# Substitutions in an antibody Fv against endonuclease III

The target is endonuclease III from a Candidatus Bathyarchaeota archaeon.

Target sequence: MIPIDRHINRIAHRTGIVEGNAGYDEVRRRLEEAADEDQYLDIHLALIQFGREICRARNPRCSECFLRDLCPTFQERQEKNAANEIGAAAGI

Starting VH and VL, each numbered sequentially: VH: QVQLVESGGGVVQPGRSLRLSCAASGFTVSSNSIHWVRQAPGKGLEWVAVIGGLVRDSSYIESVKGRFTISRDNSKNTLYLQMNSLRVEDTAVYYCALRRYYGDPSSYNWGQGTLVTVSS VL: DVVMTQSPLSLAVTLGQPASISCRSTQSLLDDDGDTFLNWFQQRPGQSPRRLIYKASNRDSGVPDRFSGSESGTDFTLKISRVEAEDVGLYYCMQDLQKPYTFGQGTKVEIK

Structure prediction before any mutation:
Amino acid sequence: MIPIDRHINRIAHRTGIVEGNAGYDEVRRRLEEAADEDQYLDIHLALIQFGREICRARNPRCSECFLRDLCPTFQERQEKNAANEIGAAAGI
Amino acid sequence: QVQLVESGGGVVQPGRSLRLSCAASGFTVSSNSIHWVRQAPGKGLEWVAVIGGLVRDSSYIESVKGRFTISRDNSKNTLYLQMNSLRVEDTAVYYCALRRYYGDPSSYNWGQGTLVTVSS
Amino acid sequence: DVVMTQSPLSLAVTLGQPASISCRSTQSLLDDDGDTFLNWFQQRPGQSPRRLIYKASNRDSGVPDRFSGSESGTDFTLKISRVEAEDVGLYYCMQDLQKPYTFGQGTKVEIK
């Protein structure tokens, strides 16, 4: 069983591992589906460290993120930035 | 350490199907995003698709949407690229690749590639 | 789609001389933190690609210091300060900010 803390819960919701108002039990089940039982401790420890260093609560370092390629939070940031640059360039 | 090995390439006629394999070691396919990149003979590199590990999603270039599907078998630590309705333009060496964040000693690992030739 | 354009597409260089490859993007490759999502890859004859440079200017582990990358806006440059025989091959720039990720056309480096 993979323990779920606030770091892992934040990662799961940001990255789309879970959707909507998913609770800790759904987060746990989705991570356990992706791993063998002998990997649970390693995944748990790795995601906590990842949440502390990269997918931080404030100022996430998305350029260093191994989940970036399909992360809807990162994708939305890039779409917003592109829209703002187009709006600023159009100015008038 | 980190290793990716593609297999399943061959010569097929247009309209037929082929399934490529990407066998991984040194990391788990269930936890990591894996990419497919192809290179037509004498041409440049083309990114084709990504499938998420922990994130249940995938993304494909437009020319292969609806024809190519990535799947995985976690028990074999292997990804598959199912290629249907093959066209001559799909002829290429196909690589699977693991992208890592910067500063990782295992950064951006590629397999050796497998050749797919679509020819009548 | 973001288009990446390389020049030159072919480059013949004398051993020990510098080489320079340019890459231009049709869009900014910067994120909010000022990180640039531009990579340089080397593909030696008969081999798989290998990343040389990430974030426009950072050498990957094990890449010789004769390789360097720089940026100015949407223009990017890969430099080899002194070309060695092992540097023969294809070089690609690649953006990985927006899907579909895209490569430049490639630059063939040869010894003349």
């Amino acid at each position: 069983m993979i323990p779920i803390d606030r770091h892992i819960n934040r990662i799961a919701h940001r990255t789309g591992i879970v959707e909507g108002n998913a609770g800790y039990d759904e987060v746990r089940r989705r991570l356990e589906e992706a791993a063998d039982e002998d990997q649970y401790l390693d995944i748990h420890l790795a995601l906590i460290q990842f949440g502390r260093e990269i997918c931080r609560a404030r100022n996430p370092r998305c350029s260093e993120c191994f989940l970036r390629d399909l992360c809807p939070t990162f994708q939305e940031r890039q779409e917003k930035n592109a829209a703002n640059e187009i709006g600023a360039a159009a100015g008038i | 350490q980190v290793q990716l090995v593609e297999s399943g390439g061959g010569v097929v006629q247009p309209g037929r199907s082929l399934r490529l394999s990407c066998a991984a070691s040194g990391f788990t396919v269930s936890s990591n995003s894996i990419h497919w990149v192809r290179q037509a003979p004498g041409k440049g590199l083309e990114w084709v698709a990504v499938i998420g590990g922990l994130v249940r999603d995938s993304s494909y270039i437009e020319s292969v949407k609806g024809r190519f599907t990535i799947s995985r078998d976690n028990s074999k630590n292997t990804l598959y690229l199912q290629m249907n309705s093959l066209r001559v333009e799909d002829t290429a060496v196909y690589y699977c690749a693991l992208r890592r964040y910067y500063g990782d000693p295992s950064s951006y690992n590629w397999g050796q590639g497998t050749l797919v030739t679509v020819s009548s | 789609d973001v288009v990446m354009t390389q020049s030159p597409l072919s480059l013949a260089v004398t051993l020990g001389q510098p080489a320079s490859i340019s890459c231009r993007s049709t869009q900014s490759l910067l994120d909010d933190d000022g990180d640039t999502f531009l990579n340089w890859f080397q593909q030696r004859p008969g081999q798989s690609p290998r990343r040389l440079i990430y974030k426009a200017s950072n050498r990957d582990s094990g890449v010789p210091d004769r390789f360097s990358g720089s940026e100015s806006g949407t223009d990017f440059t890969l430099k080899i300060s002194r070309v060695e025989a092992e540097d023969v091959g294809l070089y690609y720039c690649m953006q990985d900010l927006q899907k579909p990720y895209t490569f430049g056309q490639g630059t063939k480096v040869e010894i003349k």

All structures and outcomes here are computed predictions rather than measurements, and real binding may differ.

## VH Arg99Asp / VL Lys55Glu

VH Arg99 forms a salt bridge with target Asp69 and hydrogen-bonds to the Cys65 backbone, while VL Lys55 bonds with target Ser63 and Glu64. Each also lies near a target arginine. What happens when both become acidic?

The modelled interface deteriorates sharply, and no reliable binding position emerges. Placing negative charges beside target Asp69 and Glu64 probably costs more than relieving the repulsion gains, though the two effects cannot be separated.

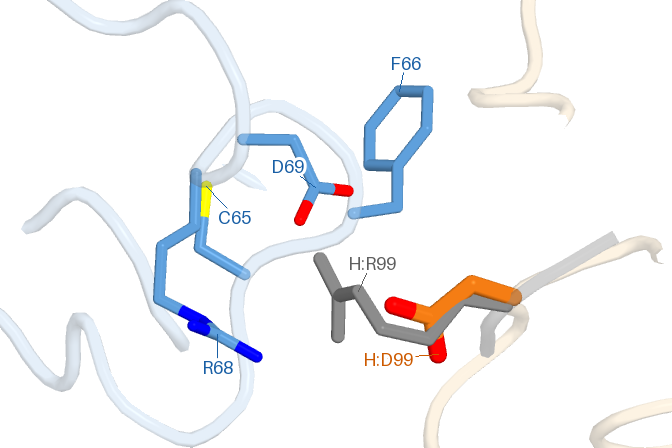
VH Arg99Asp is overlaid on the parent pose, with the old side chain gray, the new one orange, and target Cys65, Arg68 and Asp69 blue. These views use one predicted model apiece and draw its polar contacts as dashes; the discussion ignores those that don't recur across predictions.

## VL Asp32His/Asp96Gln

VL Asp32 pairs with target Arg77 and hydrogen-bonds to Asn81, and VL Asp96 pairs with target Arg68. How do histidine and glutamine fare in their places?

This design is predicted to impair binding. VL His32 rests against target Arg77 and VL Gln96 keeps a backbone hydrogen bond to target Arg68, but neither forms a salt bridge. Lost charge pairing is the likely cause.

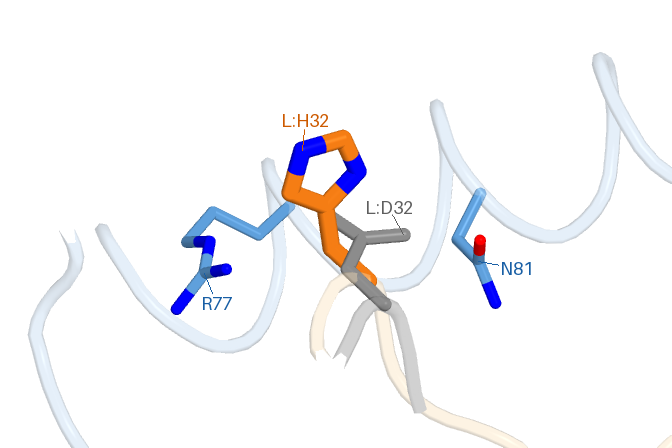
VL Asp32His is shown with target Arg77 and Asn81.

## VH Gly52Tyr/Arg56Asn

In CDR-H2, VH Gly52 only grazes target Leu70, while VH Arg56 lies against target Arg30 and forms a salt bridge with Glu33. What follows from tyrosine at 52 and asparagine at 56?

Predicted binding is severely impaired, and the antibody cannot be placed with confidence. Asparagine cannot supply the salt bridge, and tyrosine may crowd a spot that held no side chain.

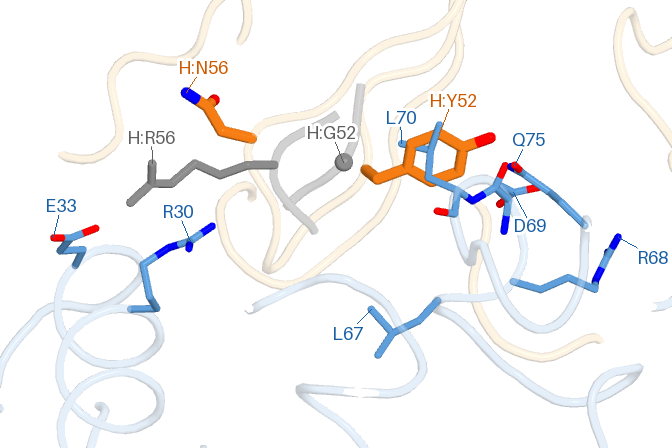
VH Gly52Tyr/Arg56Asn is overlaid on the parent pose near target Arg30, Glu33 and Leu70.

## VH Arg56Phe

Phenylalanine at VH 56 removes a positive charge that sits near target Arg30 and pairs with Glu33. What is the net effect?

The modelled interface deteriorates greatly, leaving the binding geometry uncertain. This lone substitution suggests that the arginine's salt bridge and flexible reach outweigh any repulsion from target Arg30.

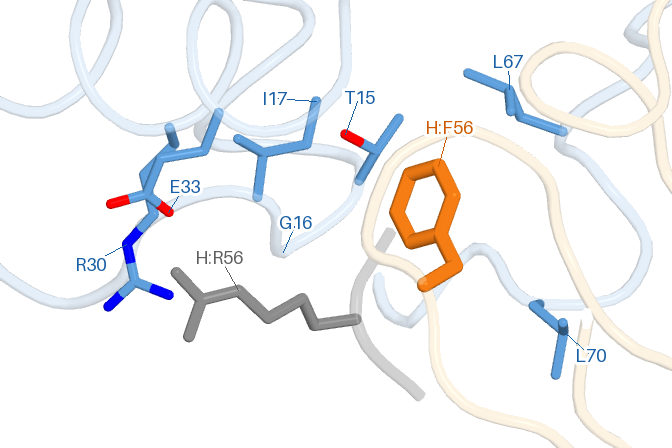
VH Arg56Phe appears with target Thr15, Ile17, Arg30 and Glu33.

## VH Arg56Trp / VL Asp31Arg

Tryptophan replaces VH Arg56, the partner of target Glu33, and arginine replaces VL Asp31, which brushes target Ser63 and Gln78. How does the complex respond?

The pair is predicted to impair binding heavily, and no dependable arrangement is found. Losing VH Arg56 could be explanation enough, so the effect of the VL substitution remains unknown.

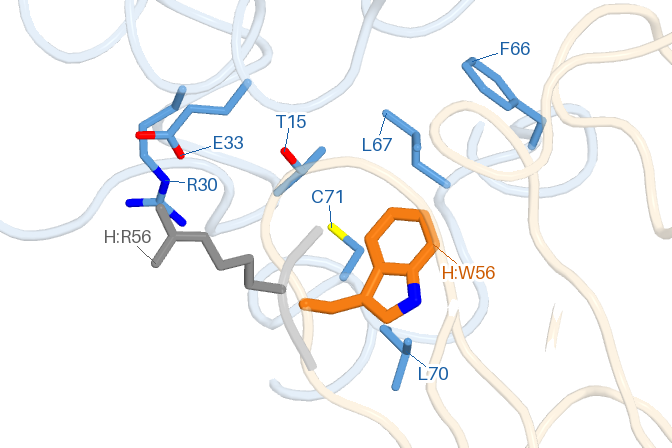
VH Arg56Trp is superimposed on the parent pose beside target Thr15, Arg30 and Glu33.

## VL Asp32Thr

VL Asp32 in CDR-L1 bonds with target Arg77 and Asn81. What does a small, uncharged threonine do here?

The modelled interface holds about level, and the substitution is not kept. VL Thr32 touches target Asn81 without the former bonds. The salt bridge therefore seems dispensable, which hints that the earlier VL pair suffered from losing Asp96 or from histidine itself.

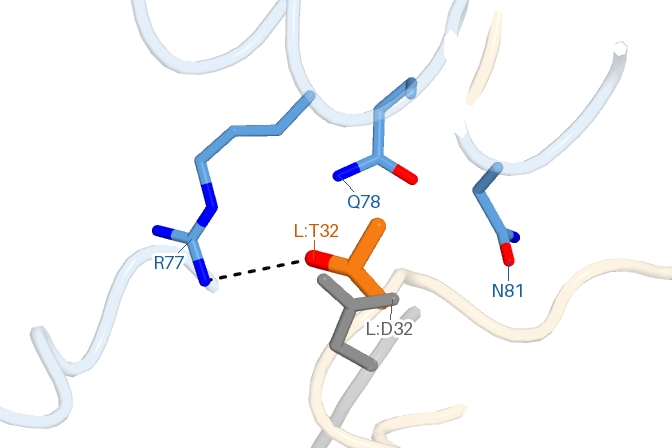
VL Asp32Thr is drawn with target Arg77, Gln78 and Asn81.

## VH Ser31Tyr/Val55Ile

VH Ser31 in CDR-H1 scarcely reaches target Ala34, Phe66 and Leu67, while VH Val55 sits against target Thr15 and Leu70. What comes of enlarging both side chains?

The modelled interface improves, and this design becomes the parent sequence. VH Tyr31 hydrogen-bonds to the backbone of target Leu31 and nestles against Leu31, Ala34 and Ile43. VH Ile55 adds contacts with target Leu67 and Cys71. Both plausibly cover hydrophobic surface more fully, though neither can be credited alone.

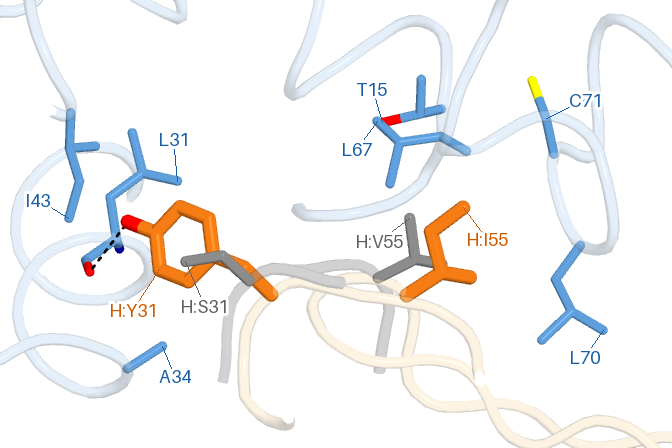
VH Ser31Tyr/Val55Ile is shown among target Thr15, Leu31, Ala34, Ile43, Leu67 and Leu70.

## VH Leu54Ile / VL Phe37Tyr

VH Leu54 contacts target Ile17 and Leu31, and its backbone bonds to Arg30. VL Phe37 lies against target Ser63, Arg68 and Phe74. Do these conservative substitutions matter?

They are predicted to improve binding, and both enter the parent sequence. VH Ile54 keeps the same partners, while VL Tyr37 retains the ring's packing and adds a hydrogen bond to the backbone of target Ser63. That bond is a plausible source of the gain, but the isoleucine may contribute too.

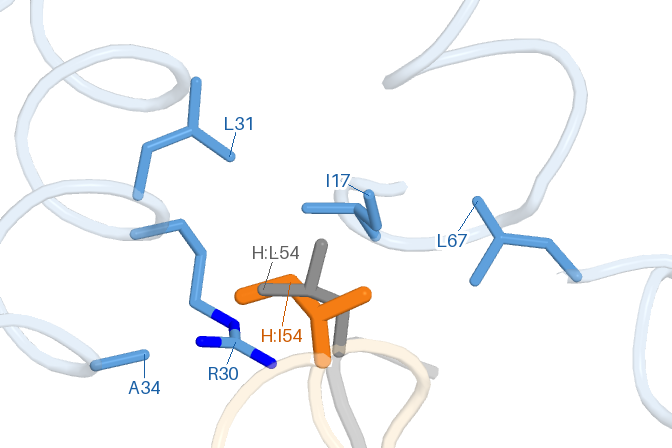
VH Leu54Ile appears beside target Ile17, Arg30 and Leu31.

## VH Val50Ala / VL Tyr37Ser

VH Val50 touches target Leu70, and VL Tyr37 spans target Ser63, Arg68 and Phe74. What happens when both shrink?

The modelled interface deteriorates markedly. VH Ala50 still reaches target Leu70, but VL Ser37 merely skims target Arg68, and VH Arg99 loses its bond to target Cys65. Removing the aromatic ring probably leaves a gap, although the alanine may share the blame.

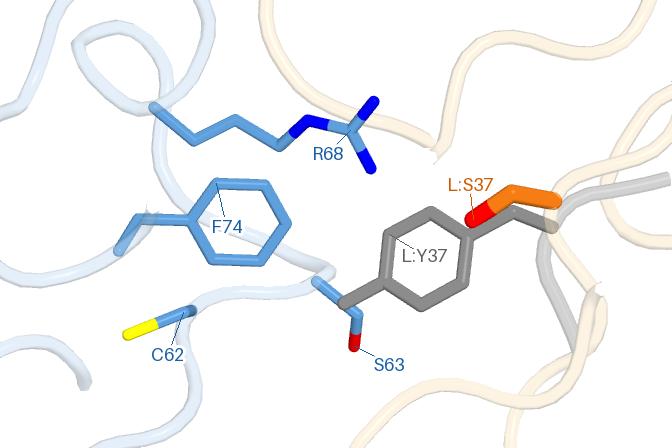
VL Tyr37Ser is drawn with target Ser63, Arg68 and Phe74.

## VH Ile55Phe/Arg56Thr

VH Ile55 fits against target Thr15, Leu67 and Leu70, next to the salt bridge between VH Arg56 and target Glu33. How do phenylalanine and threonine compare?

They are predicted to impair binding greatly. VH Phe55 contacts target Thr15 and Ile17 but leaves the leucines, and VH Thr56 makes no lasting contact. VH Ser30 also parts from target Ala34, suggesting that the disturbance spreads to CDR-H1.

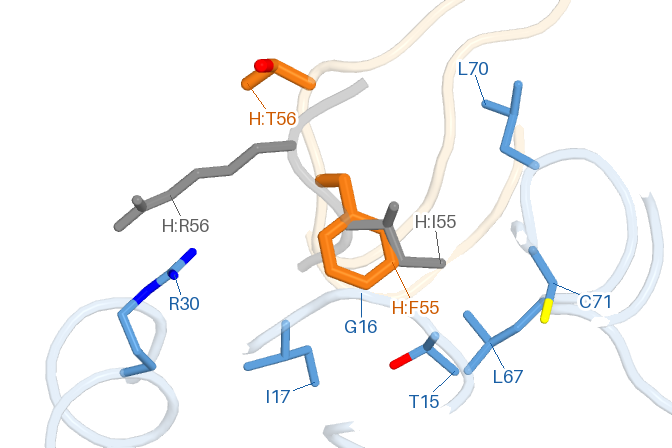
VH Ile55Phe/Arg56Thr is shown with target Thr15, Ile17, Arg30, Leu67 and Leu70.

## VH Ile55Tyr / VL Asp35Thr

Tyrosine replaces VH Ile55 beside target Thr15, Leu67 and Leu70, and threonine replaces VL Asp35, which hydrogen-bonds to target Ser63. What is the result?

The modelled interface deteriorates severely, with no trustworthy placement of the antibody. An aromatic ring may be too bulky at VH 55, but both designs that put one there carry a second substitution.

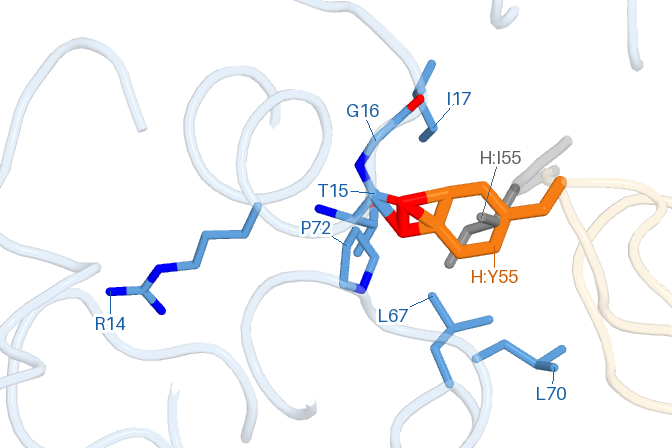
VH Ile55Tyr appears among target Thr15, Ile17, Leu67 and Leu70.

## VH Tyr102Leu

VH Tyr102 in CDR-H3 hydrogen-bonds to target Gln49 and also contacts the target's Phe50, Glu53 and Ile54. What does leucine do in its place?

Leucine is predicted to improve binding and joins the parent sequence. It settles against target Ala46, Leu47, Phe50 and Phe66, while VH Arg100 gains contact with target Glu64 and Phe66, including a hydrogen bond to the Glu64 backbone. The smaller aliphatic side chain apparently suits this hydrophobic patch and may let the loop sit closer.

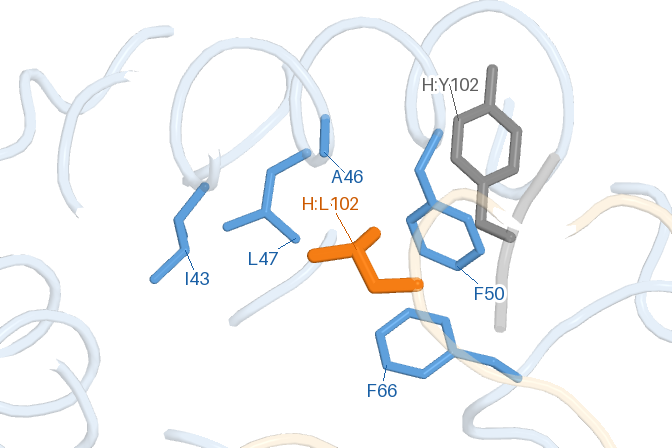
VH Tyr102Leu is shown near target Ala46, Leu47, Phe50 and Phe66, with the old binder laid onto the new pose.

## VH Ile55Val / VL Asp96Ser

VH Ile55 touches target Thr15, Leu67 and Leu70, and VL Asp96 in CDR-L3 pairs with target Arg68. How does a design with valine and serine fare?

Its modelled interface deteriorates. VH Val55 keeps only target Thr15, and VL Ser96 offers target Arg68 a backbone hydrogen bond in place of the salt bridge. Reduced packing, lost charge pairing or both could be responsible.

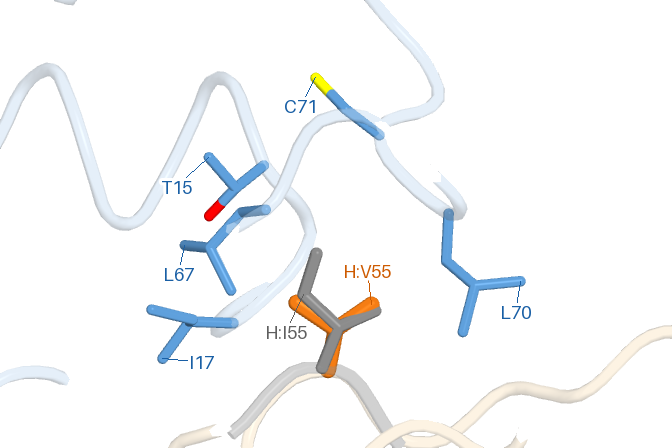
VH Ile55Val is drawn beside target Thr15, Leu67 and Leu70.

## VH Arg56Glu / VL Leu30Tyr

Glutamate reverses the charge of VH Arg56 near target Arg30 and Glu33, and tyrosine replaces VL Leu30, which lightly brushes target Gln78 and Asn81. Which way does the prediction move?

Binding is predicted to be strongly impaired, and the complex has no well-defined arrangement. Glutamate could in principle attract target Arg30, but it would repel Glu33. The result fits the other replacements of VH Arg56 and says little about VL 30.

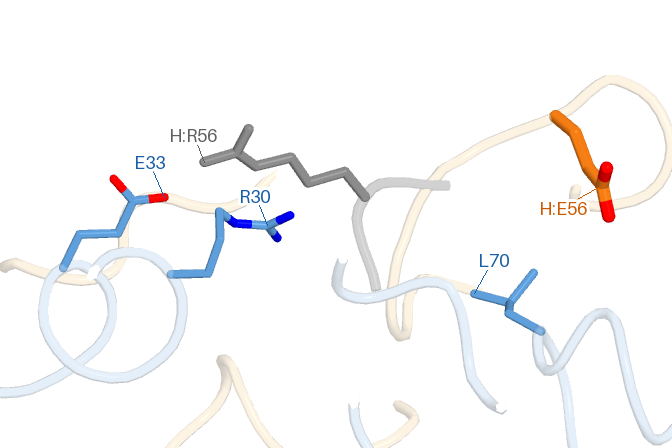
VH Arg56Glu is overlaid on the parent pose with target Arg30, Glu33 and Leu70.

## VH Tyr31Ser/Leu102Tyr

VH Tyr31 covers target Leu31, Ala34 and Ile43, and VH Leu102 covers target Ala46, Leu47, Phe50 and Phe66. What if both return to their starting residues?

The modelled interface deteriorates steeply. VH Ser31 hardly meets target Ala34 and Phe66, VH Tyr102 just grazes target Ala46, and VH Ile54 loses its bond to target Arg30 and its packing with Leu31. The two hydrophobic contacts together seem to steady their neighbors.

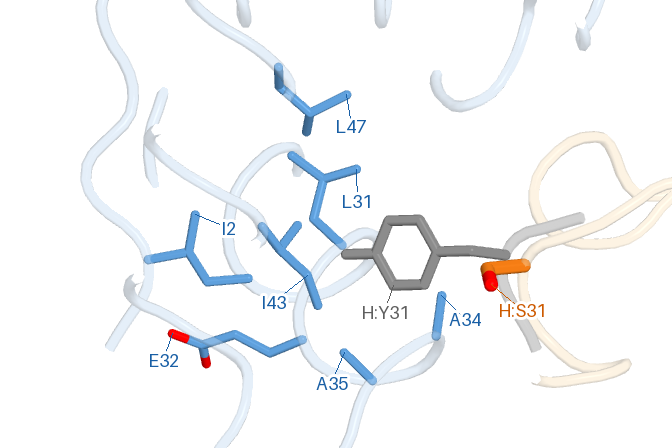
VH Tyr31Ser appears with target Leu31, Ala34 and Ile43.

## VH Tyr31Met/Arg100Lys

Besides their packing, VH Tyr31 and VH Arg100 hydrogen-bond to the target backbone at Leu31 and Glu64, respectively. What changes with methionine and lysine?

Predicted binding is essentially unchanged, and the parent sequence stays. VH Met31 contacts target Ile43, VH Lys100 still lies against target Glu64 and Phe66, and VH Ile54 picks up target Ala34. The hydrogen bonds disappear, suggesting that packing matters more at these positions.

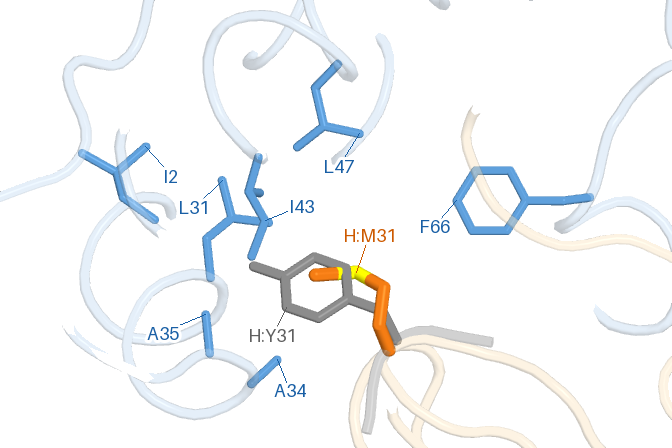
VH Tyr31Met is shown among target Leu31, Ala34, Ile43 and Phe66.

## VH Ser31Tyr/Leu54Ile/Val55Ile/Tyr102Leu / VL Phe37Tyr

The best design carries these substitutions. Its interface is modelled with confidence and improves greatly on that of the starting antibody.

Final sequence: VH: QVQLVESGGGVVQPGRSLRLSCAASGFTVSYNSIHWVRQAPGKGLEWVAVIGGIIRDSSYIESVKGRFTISRDNSKNTLYLQMNSLRVEDTAVYYCALRRYLGDPSSYNWGQGTLVTVSS VL: DVVMTQSPLSLAVTLGQPASISCRSTQSLLDDDGDTYLNWFQQRPGQSPRRLIYKASNRDSGVPDRFSGSESGTDFTLKISRVEAEDVGLYYCMQDLQKPYTFGQGTKVEIK

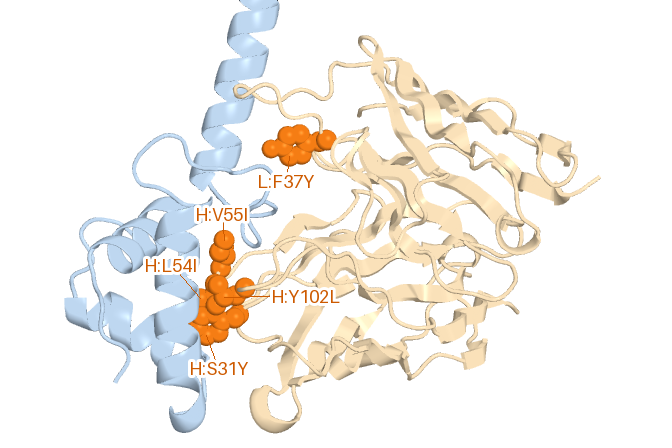
The final complex has the target in pale blue and the binder in pale orange, with side chains that differ from the start as orange spheres.

## What this target wants from a binder

The predictions favor well-fitted hydrophobic side chains on VH. The clearest case is leucine at VH 102, against target Ala46, Leu47, Phe50 and Phe66. Paired substitutions also support isoleucine at VH 55 against target Leu67 and Leu70, an aliphatic residue at VH 54, and a sizeable one such as tyrosine or methionine at VH 31, reaching target Ile43. At VL 37 they favor an aromatic ring, with tyrosine able to bond to the backbone of target Ser63.

Among charged residues, the predictions most clearly favor VH Arg56 opposite target Glu33. Less directly, they support keeping VH Arg99, VL Lys55 and VL Asp96 opposite target Asp69, Glu64 and Arg68, respectively. VL 32 tolerates threonine, and VH 100 appears to accept lysine.

The predictions disfavor replacing VH Arg56, reversing a salt-bridging charge merely because a like charge is nearby, placing aromatic rings at VH 55, and cutting VH 31 or VL 37 down to serine.